# Mutations in a nanobody modelled against a VOC family protein

The target was a VOC family protein from the Rhizobium/Agrobacterium group.

Target sequence: MNLITHVEIPVIDLERAIRFYSAVFDVDFGEVVTIHDNKMAFFPFEEGKDGASGALAQGEAYVPTQDGAIIYLGVKDIDDVLAKALANGSELLFPKTPVNENLFVAEISDSEGNRIAVQSA

Starting nanobody, numbered sequentially along the chain: QVKLQESGGGLVQPGGSLRLSCASSVPLDSLSFVGWYRQAPGKQRELVAGITRSGHTNYADSVKGRFTISRDDAKNTVFLQMNSLTTEDTAVYYCNAILLGPDDYEKYWGQGTQVTVSS

The two are predicted to dock like this:
């Protein structure tokens, strides 16, 4: 079993973050869920497929930062995602870099000020 | 240096249509993104619609279903078809291109074209 099963991205403004992640990553978030005074918007998740579940999380304990754990979002076309991120106000924090012959990584700022990594094959 | 030339702005009645064009001095497939931003008086510039090199399109919520972005690679031109216009669409519309390099990126802007929706 892979140890990481769920991740949460801290956000200050959940509606703004939903707009950013929907536009840049072409994902559709479901209904906002309230869990013990926190508001959550879940990334689409399908059991049996690779990857962990994840959510955008707004609440007192959820403070955006560039100094914490770095979450890697898997994407089909890293160039498209980087272009859309830049068009939607991101800064390029780490340039598109090959990890091996078929894998690229990069890092951007999101709408909330987090450092978010992207990875494609 | 990429140069962008907008055209097609003007005065139109509510409910009307306009088609904006953005001609690029370089082939569109050399650009990572081409998009339209708008700025109304007293407002911040906002992304309206964009299209990536691979053809993925993106729209602001306020224009979905009314505006369509498209590209013609043979003419090095990106179009914005604007239908069902309202007074809220009144703004200067700017064409923007993003070119991703190996270590950095560049943004290029046109001079803008005025769109006025008024009865």
């Amino acid at each position: 079993m892979n140890l990481i099963t769920h991740v949460e991205i801290p956000v200050i403004d959940l509606e703004r973050a939903i707009r950013f992640y929907s536009a840049v990553f072409d994902v559709d978030f479901g209904e906002v869920v309230t869990i013990h005074d926190n508001k959550m918007a879940f990334f689409p998740f399908e059991e049996g497929k690779d990857g962990a579940s994840g959510a955008l999380a707004q609440g007192e304990a959820y403070v955006p930062t560039q100094d914490g754990a770095i979450i890697y979002l898997g994407v089909k076309d890293i160039d498209d995602v980087l272009a859309k991120a830049l068009a939607n106000g991101s800064e390029l924090l780490f340039p598109k870099t090959p990890v091996n012959e078929n894998l690229f990584v990069a890092e951007i700022s999101d709408s909330e000020g987090n450092r978010i990594a992207v990875q494609s094959a | 240096q990429v140069k962008l030339q907008e055209s097609g702005g003007g005065l139109v009645q509510p409910g009307g249509s306009l088609r904006l064009s953005c001609a690029s001095s370089v082939p569109l497939d050399s650009l990572s993104f081409v998009g339209w931003y708008r700025q109304a008086p007293g407002k911040q510039r906002e992304l309206v619609a964009g299209i990536t090199r691979s053809g993925h399109t993106n729209y602001a919520d306020s224009v979905k279903g009314r505006f369509t972005i498209s590209r013609d690679d043979a003419k090095n031109t990106v179009f914005l078809q604007m239908n069902s216009l309202t007074t809220e669409d009144t703004a200067v519309y700017y064409c923007n291109a993003i070119l991703l390099g190996p270590d950095d990126y560049e943004k290029y802007w046109g001079q803008g074209t005025q769109v006025t929706v008024s009865s």

All structures and binding effects described here were predicted by computation, and none was measured.

## S54T/N58F

The CDR2 mutant S54T/N58F was strongly disfavored by the calculation relative to the starting nanobody, which remained the working design. T54 kept the serine's hydrogen bond to target D80 and added some packing there. F58 still lay against target A23 but could not make the asparagine's hydrogen bond to its backbone. These modest contact changes did not readily explain so large a penalty, although the extra bulk at either position may have fitted poorly.

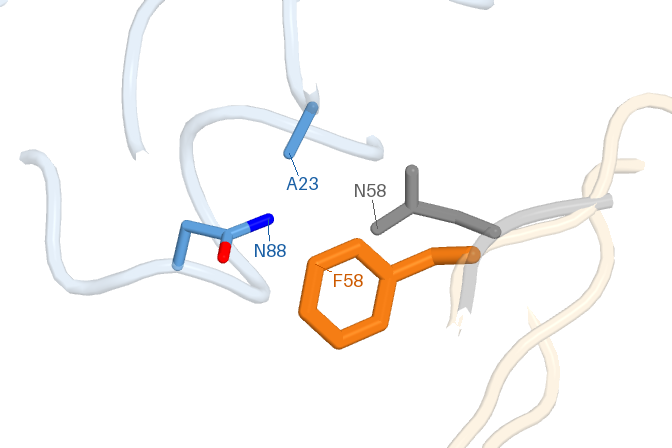
N58F beside target A23 and N88, with the old side chain in gray, the new one in orange and target residues in blue. These views use one predicted model apiece and draw its polar contacts as dashes; only those that persist from model to model count as bonds in the text.

## S32M/N58V

Predicted affinity was lower for S32M/N58V. In CDR1, S32 had only grazed target A83, whereas methionine rested against both D79 and A83. Binder L100 meanwhile lost its contact with D79, so the methionine may merely have taken over a neighbor's surface. V58 gave up the hydrogen bond and packing at target A23 and touched K84 instead.

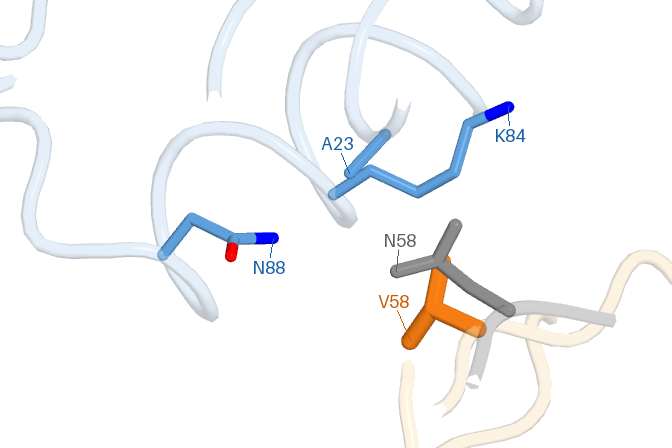
N58V with target A23, K84 and N88.

## P102V/D103V

P102V/D103V, in CDR3, was predicted to impair binding severely. Both original residues had skimmed target P95, and the proline also K96, but the mutant could not be placed reliably on the target. Since so little direct contact was at stake, I suspect that the loop depended on the rigid proline or the polar aspartate for its shape.

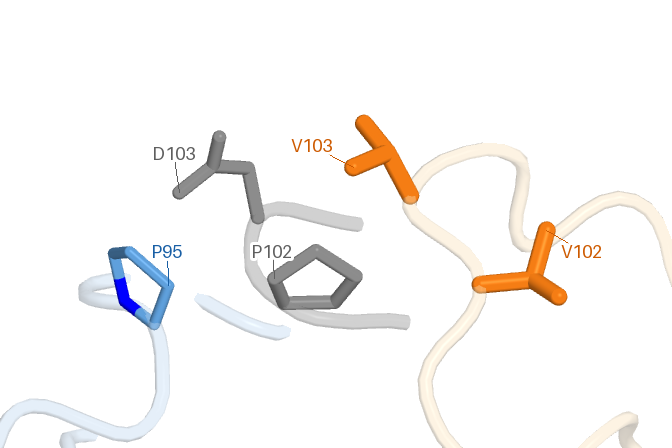
P102V/D103V overlaid on the working design's pose, near target P95.

## T52S/S54Y

The modelled interface deteriorated sharply with T52S/S54Y. Binder T52 and S54 had both hydrogen-bonded to target D80, and T52 had also fitted against D80 and K84. The mutant gave no dependable binding geometry to inspect. Removing the threonine methyl or replacing a small hydroxyl residue with a large aromatic one could each have disturbed this close polar arrangement.

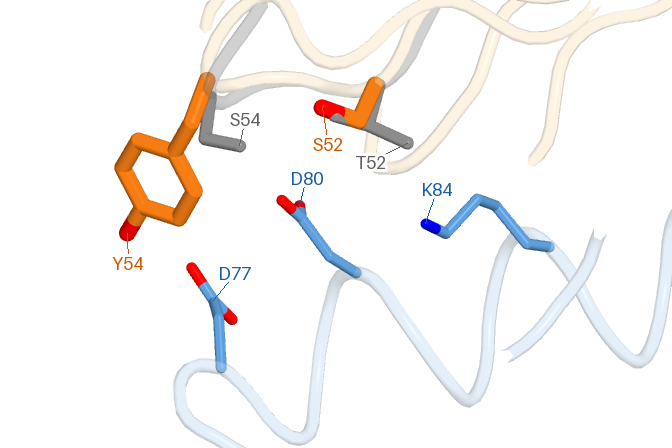
T52S/S54Y superimposed on the working design's pose, with target D77, D80 and K84.

## H56E/N58M

H56E/N58M was computed to be favorable and became the working design. H56 had hydrogen-bonded to target D80; the glutamate formed a salt bridge with target K84 instead, despite lying near the negative charge of D80. M58 lost the hydrogen bond to the backbone of target A23 but lay against both A23 and K84.

Both mutations thus engaged the same lysine, whose charged tip suits a carboxylate and whose aliphatic stem suits a flexible hydrophobe. Either could have supplied the gain, and the hydrogen bond from position 58 was evidently dispensable.

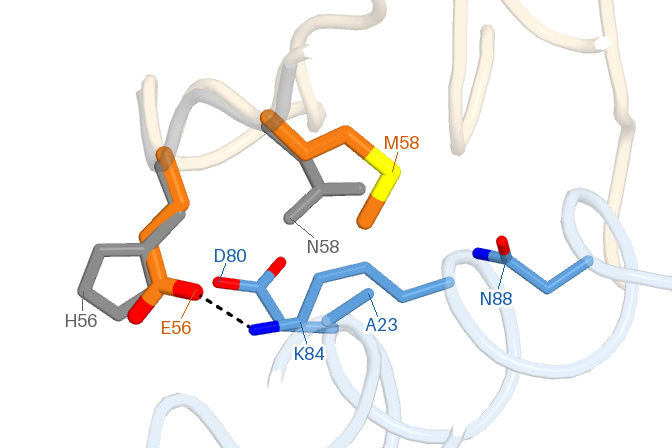
H56E/N58M among target A23, D80, K84 and N88.

## S54R/E56K

For S54R/E56K, predicted affinity was much lower than for the new working design. R54 contacted target D77 and D80 and formed a salt bridge with D77, but the serine's hydrogen bond to D80 was gone. K56 lost the salt bridge to target K84 and only brushed D26, D80 and K84, while binder L100 slipped off target L82. The new ion pair apparently could not repay these losses.

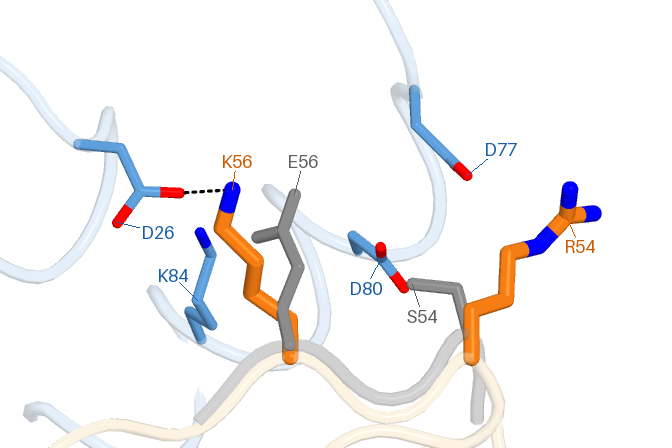
S54R/E56K with target D26, D77, D80 and K84.

## S32Y/T52K

The calculation heavily disfavored S32Y/T52K and left its position on the target uncertain. S32 had hardly reached target A83, but T52 had been closely engaged with D80 and K84. A lysine there would probably struggle to reproduce threonine's short hydrogen bond to D80 and might be repelled by K84. The tyrosine could also have crowded the helix.

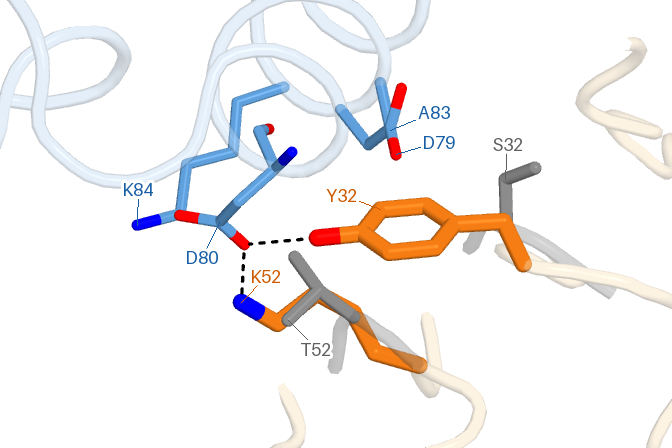
S32Y/T52K near target D79, D80, A83 and K84.

## E56N/L100R

E56N/L100R was computed to be highly unfavorable. N56 exchanged the salt bridge with target K84 for a hydrogen bond to D80. In CDR3, L100 had covered target L82, A83 and L86, a nonpolar patch on the helix; arginine abandoned that packing and brought its charge near target K96. Lost hydrophobic contact and repulsion were plausible causes, though the mutation at 56 may have contributed.

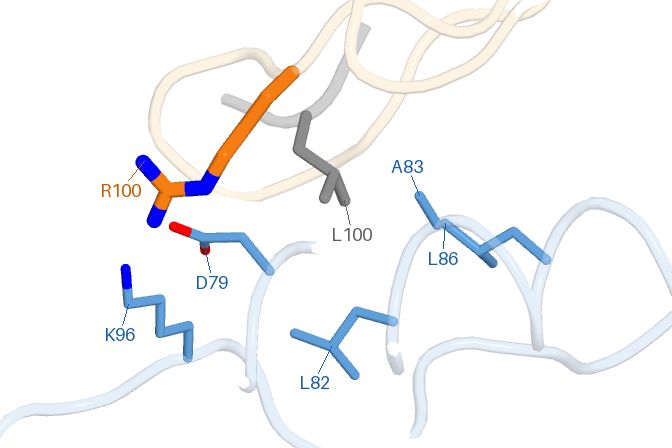
L100R with target D79, L82, A83, L86 and K96.

## E56S/D104G

E56S/D104G left predicted affinity about the same, and the working design was kept. S56 replaced the salt bridge to target K84 with a hydrogen bond and removed the negative charge next to D80, two effects that may have roughly cancelled. Binder position 104 made only glancing contact with target L92, whether as aspartate or glycine.

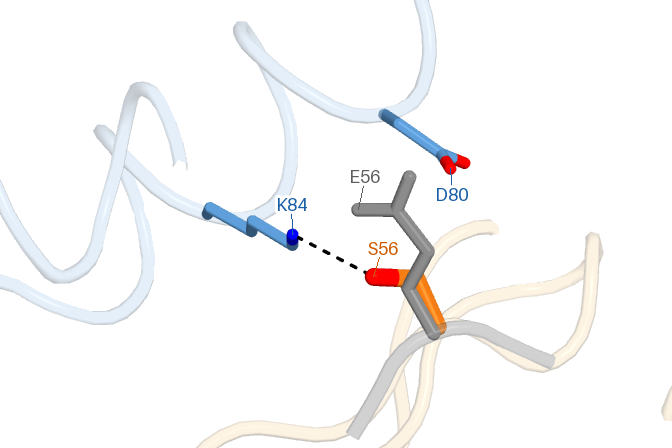
E56S beside target D80 and K84.

## F33W/S54K

With F33W/S54K, the modelled interface deteriorated greatly. In CDR1, tryptophan kept the phenylalanine's contact with target A87 and extended to K84, but binder framework residue L47 lost its own contact with A87, perhaps because of the larger ring. K54, like the earlier arginine, traded the hydrogen bond to target D80 for a salt bridge with D77. That trade had now twice accompanied a large loss, each time alongside another mutation.

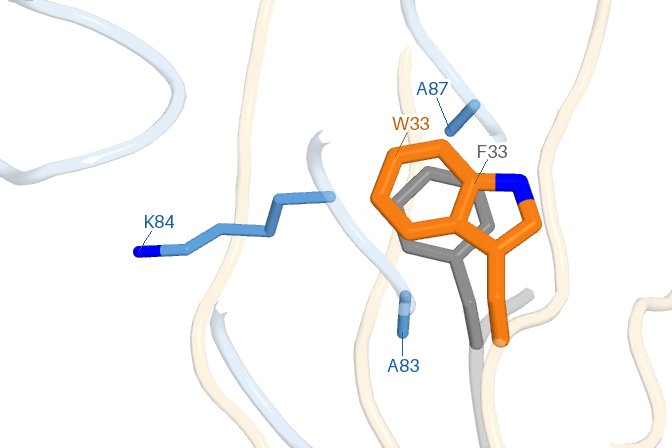
F33W near target A83, K84 and A87.

## T52E/E56H

T52E/E56H was predicted to impair binding substantially. E52 retained the packing against target D80 and K84 and took over the salt bridge to K84, while H56 made no persistent contact. However, a carboxylate now sat beside D80 where threonine had supplied a hydrogen bond. The closely packed position 52 probably tolerated that repulsion less well than position 56 had.

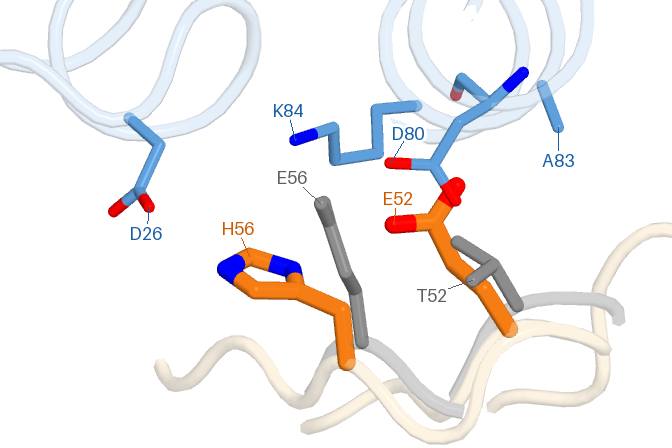
T52E/E56H with target D26, D80, A83 and K84.

## D103N/K107R

The calculation was essentially indifferent to D103N/K107R, which was not carried forward. R107 made the same hydrogen bond to the backbone of target L86 as lysine had, and N103 stayed at the fringe of target P95. Either long, basic side chain seemed able to serve at 107, and the charge at 103 appeared to matter little.

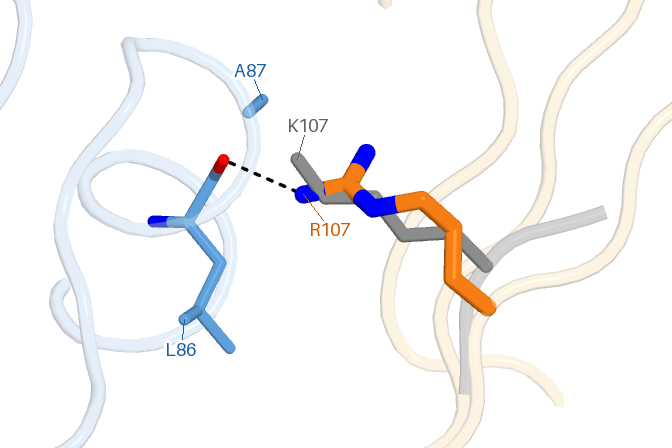
K107R beside target L86 and A87.

## M58K/Y105F

Predicted affinity was far lower with M58K/Y105F. K58 preserved the methionine's contacts with target A23 and K84 and gained a salt bridge to D26, but it also placed a positive charge close to K84. Binder E56 picked up packing against K84, and F105 lay on target L86 and L92 just as tyrosine had. Repulsion between the lysines was a reasonable explanation, although a role for the missing tyrosine hydroxyl could not be excluded.

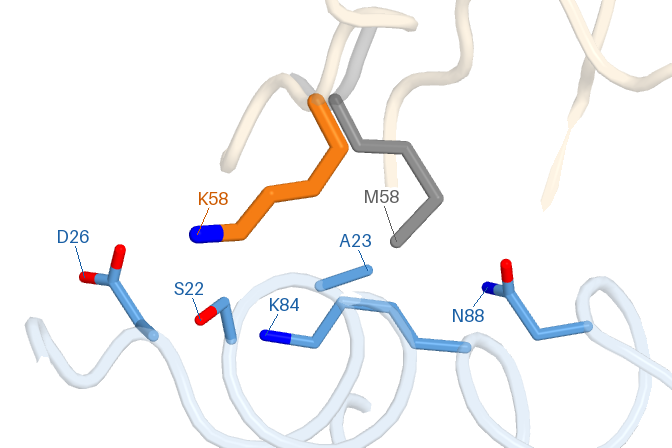
M58K among target S22, A23, D26, K84 and N88.

## L100K/K107P

L100K/K107P was strongly disfavored by the calculation, and no trustworthy arrangement of the complex emerged. L100 had provided nonpolar contact with target L82, A83 and L86, while K107 had hydrogen-bonded to the backbone of L86. Lysine was likely a poor match for that patch, and proline, which has no hydrogen-bond donor, may also have distorted CDR3.

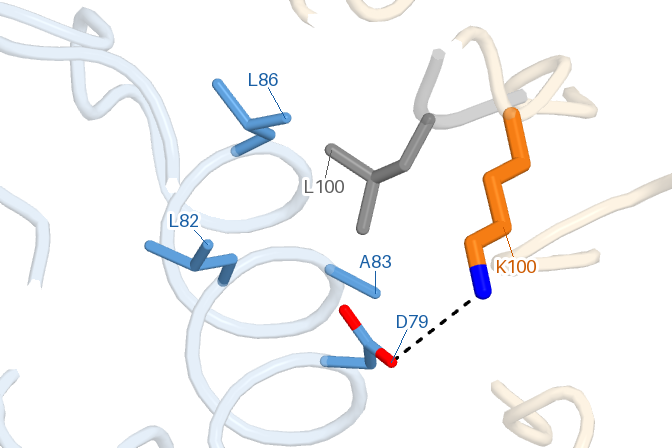
L100K with target D79, L82, A83 and L86.

## T52G/E56D

T52G/E56D was computed to be unfavorable. Glycine kept none of threonine's steady contacts with target D80 and K84, and binder S54 also lost its hydrogen bond to D80, suggesting that T52 had helped to position the loop. D56 remained near the like charge of D80 without bridging to K84, presumably because it was one methylene too short.

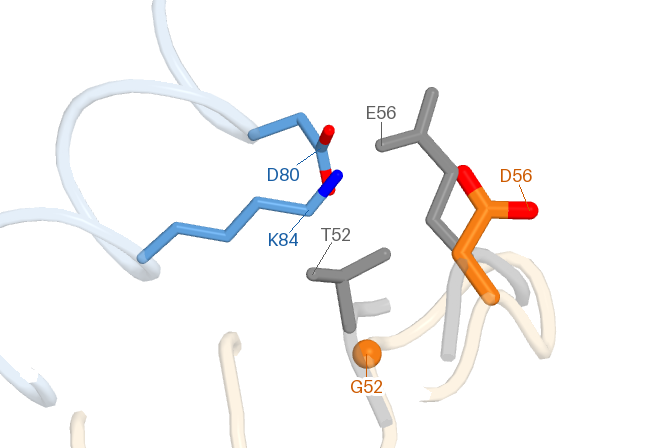
T52G/E56D beside target D80 and K84.

## P102V/Y105N

P102V/Y105N gave a much lower predicted affinity, with no well-defined placement on the target. Y105 had rested on target L86 and L92, leucines that a small, polar asparagine would cover poorly. P102 had been only marginally in touch with target P95 and K96. Still, both mutants containing P102V lacked a reliable pose, so a change in loop shape was also a credible cause.

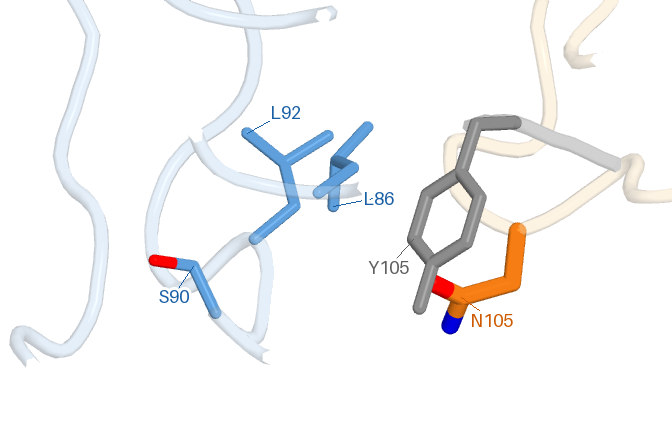
Y105N overlaid on the working design's pose, with target L86, S90 and L92.

## F33L/E56S

The modelled interface improved with F33L/E56S, which became the working design. F33 had leaned on target A87 alone, whereas leucine contacted A83, K84 and A87. S56 again hydrogen-bonded to K84 in place of the salt bridge, with no like charge beside D80. Because E56S had been roughly neutral when paired with D104G, leucine was the likelier source of the gain, though it was never tested alone. Its branched side chain may have followed the helix surface better than a flat ring.

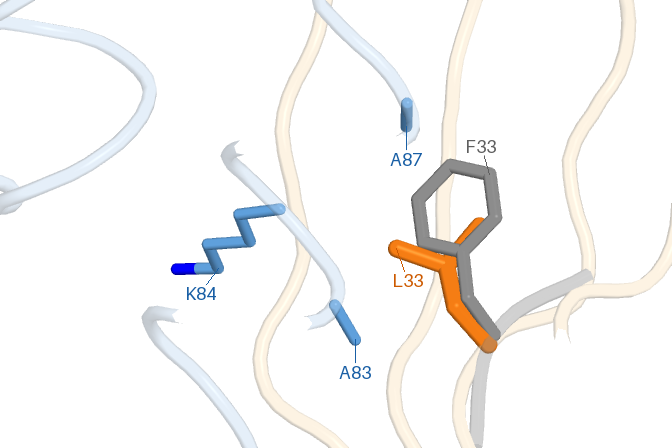
F33L near target A83, K84 and A87.

## The design with F33L/H56S/N58M

The best design overall carried F33L/H56S/N58M relative to the start, with position 56 having passed through glutamate. Its predicted affinity was higher than that of the starting nanobody, and its interface was modelled with confidence.

Final sequence: QVKLQESGGGLVQPGGSLRLSCASSVPLDSLSLVGWYRQAPGKQRELVAGITRSGSTMYADSVKGRFTISRDDAKNTVFLQMNSLTTEDTAVYYCNAILLGPDDYEKYWGQGTQVTVSS

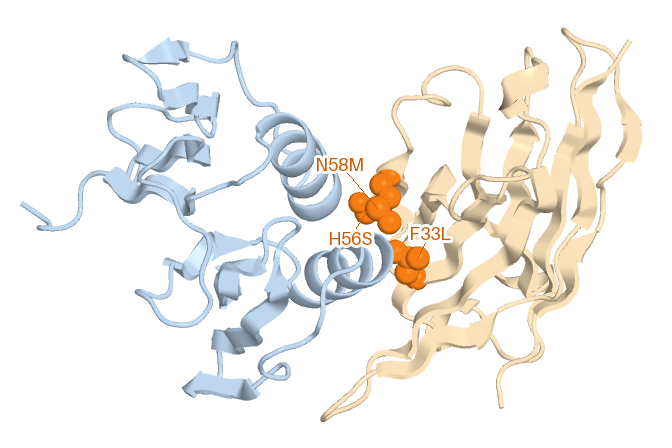
The final complex, with the target in pale blue, the binder in pale orange and the side chains that differ from the start as orange spheres.

## What the predictions favored against this target

The predictions favored a binder fitted to the helical target surface from D79 to A87. Its nonpolar part called for hydrophobic binder side chains: L33 against target A83, K84 and A87, I98 against L86 and A87, L100 against L82, A83 and L86, and aromatic Y105 against L86 and nearby L92. Binder Y37 and K107 added hydrogen bonds to the backbone of target A87 and L86, respectively, and arginine appeared acceptable at 107.

Around target D80, the preference was for the small hydroxyl side chains of binder T52 and S54. Target K84 was best served by serine or glutamate at binder position 56 and a flexible, uncharged methionine at 58.

The calculation disfavored mutants with large or charged residues at 52 or 54, glycine at 52, tryptophan at 33, positive charge at 58 or 100, or replacements of P102 or Y105. Since mutations came in pairs, these individual warnings remained inferences. New salt bridges to target D77 or D26 never came with a predicted gain, whereas both predicted improvements added packing against K84 while preserving the hydrogen bonds from T52 and S54 to D80.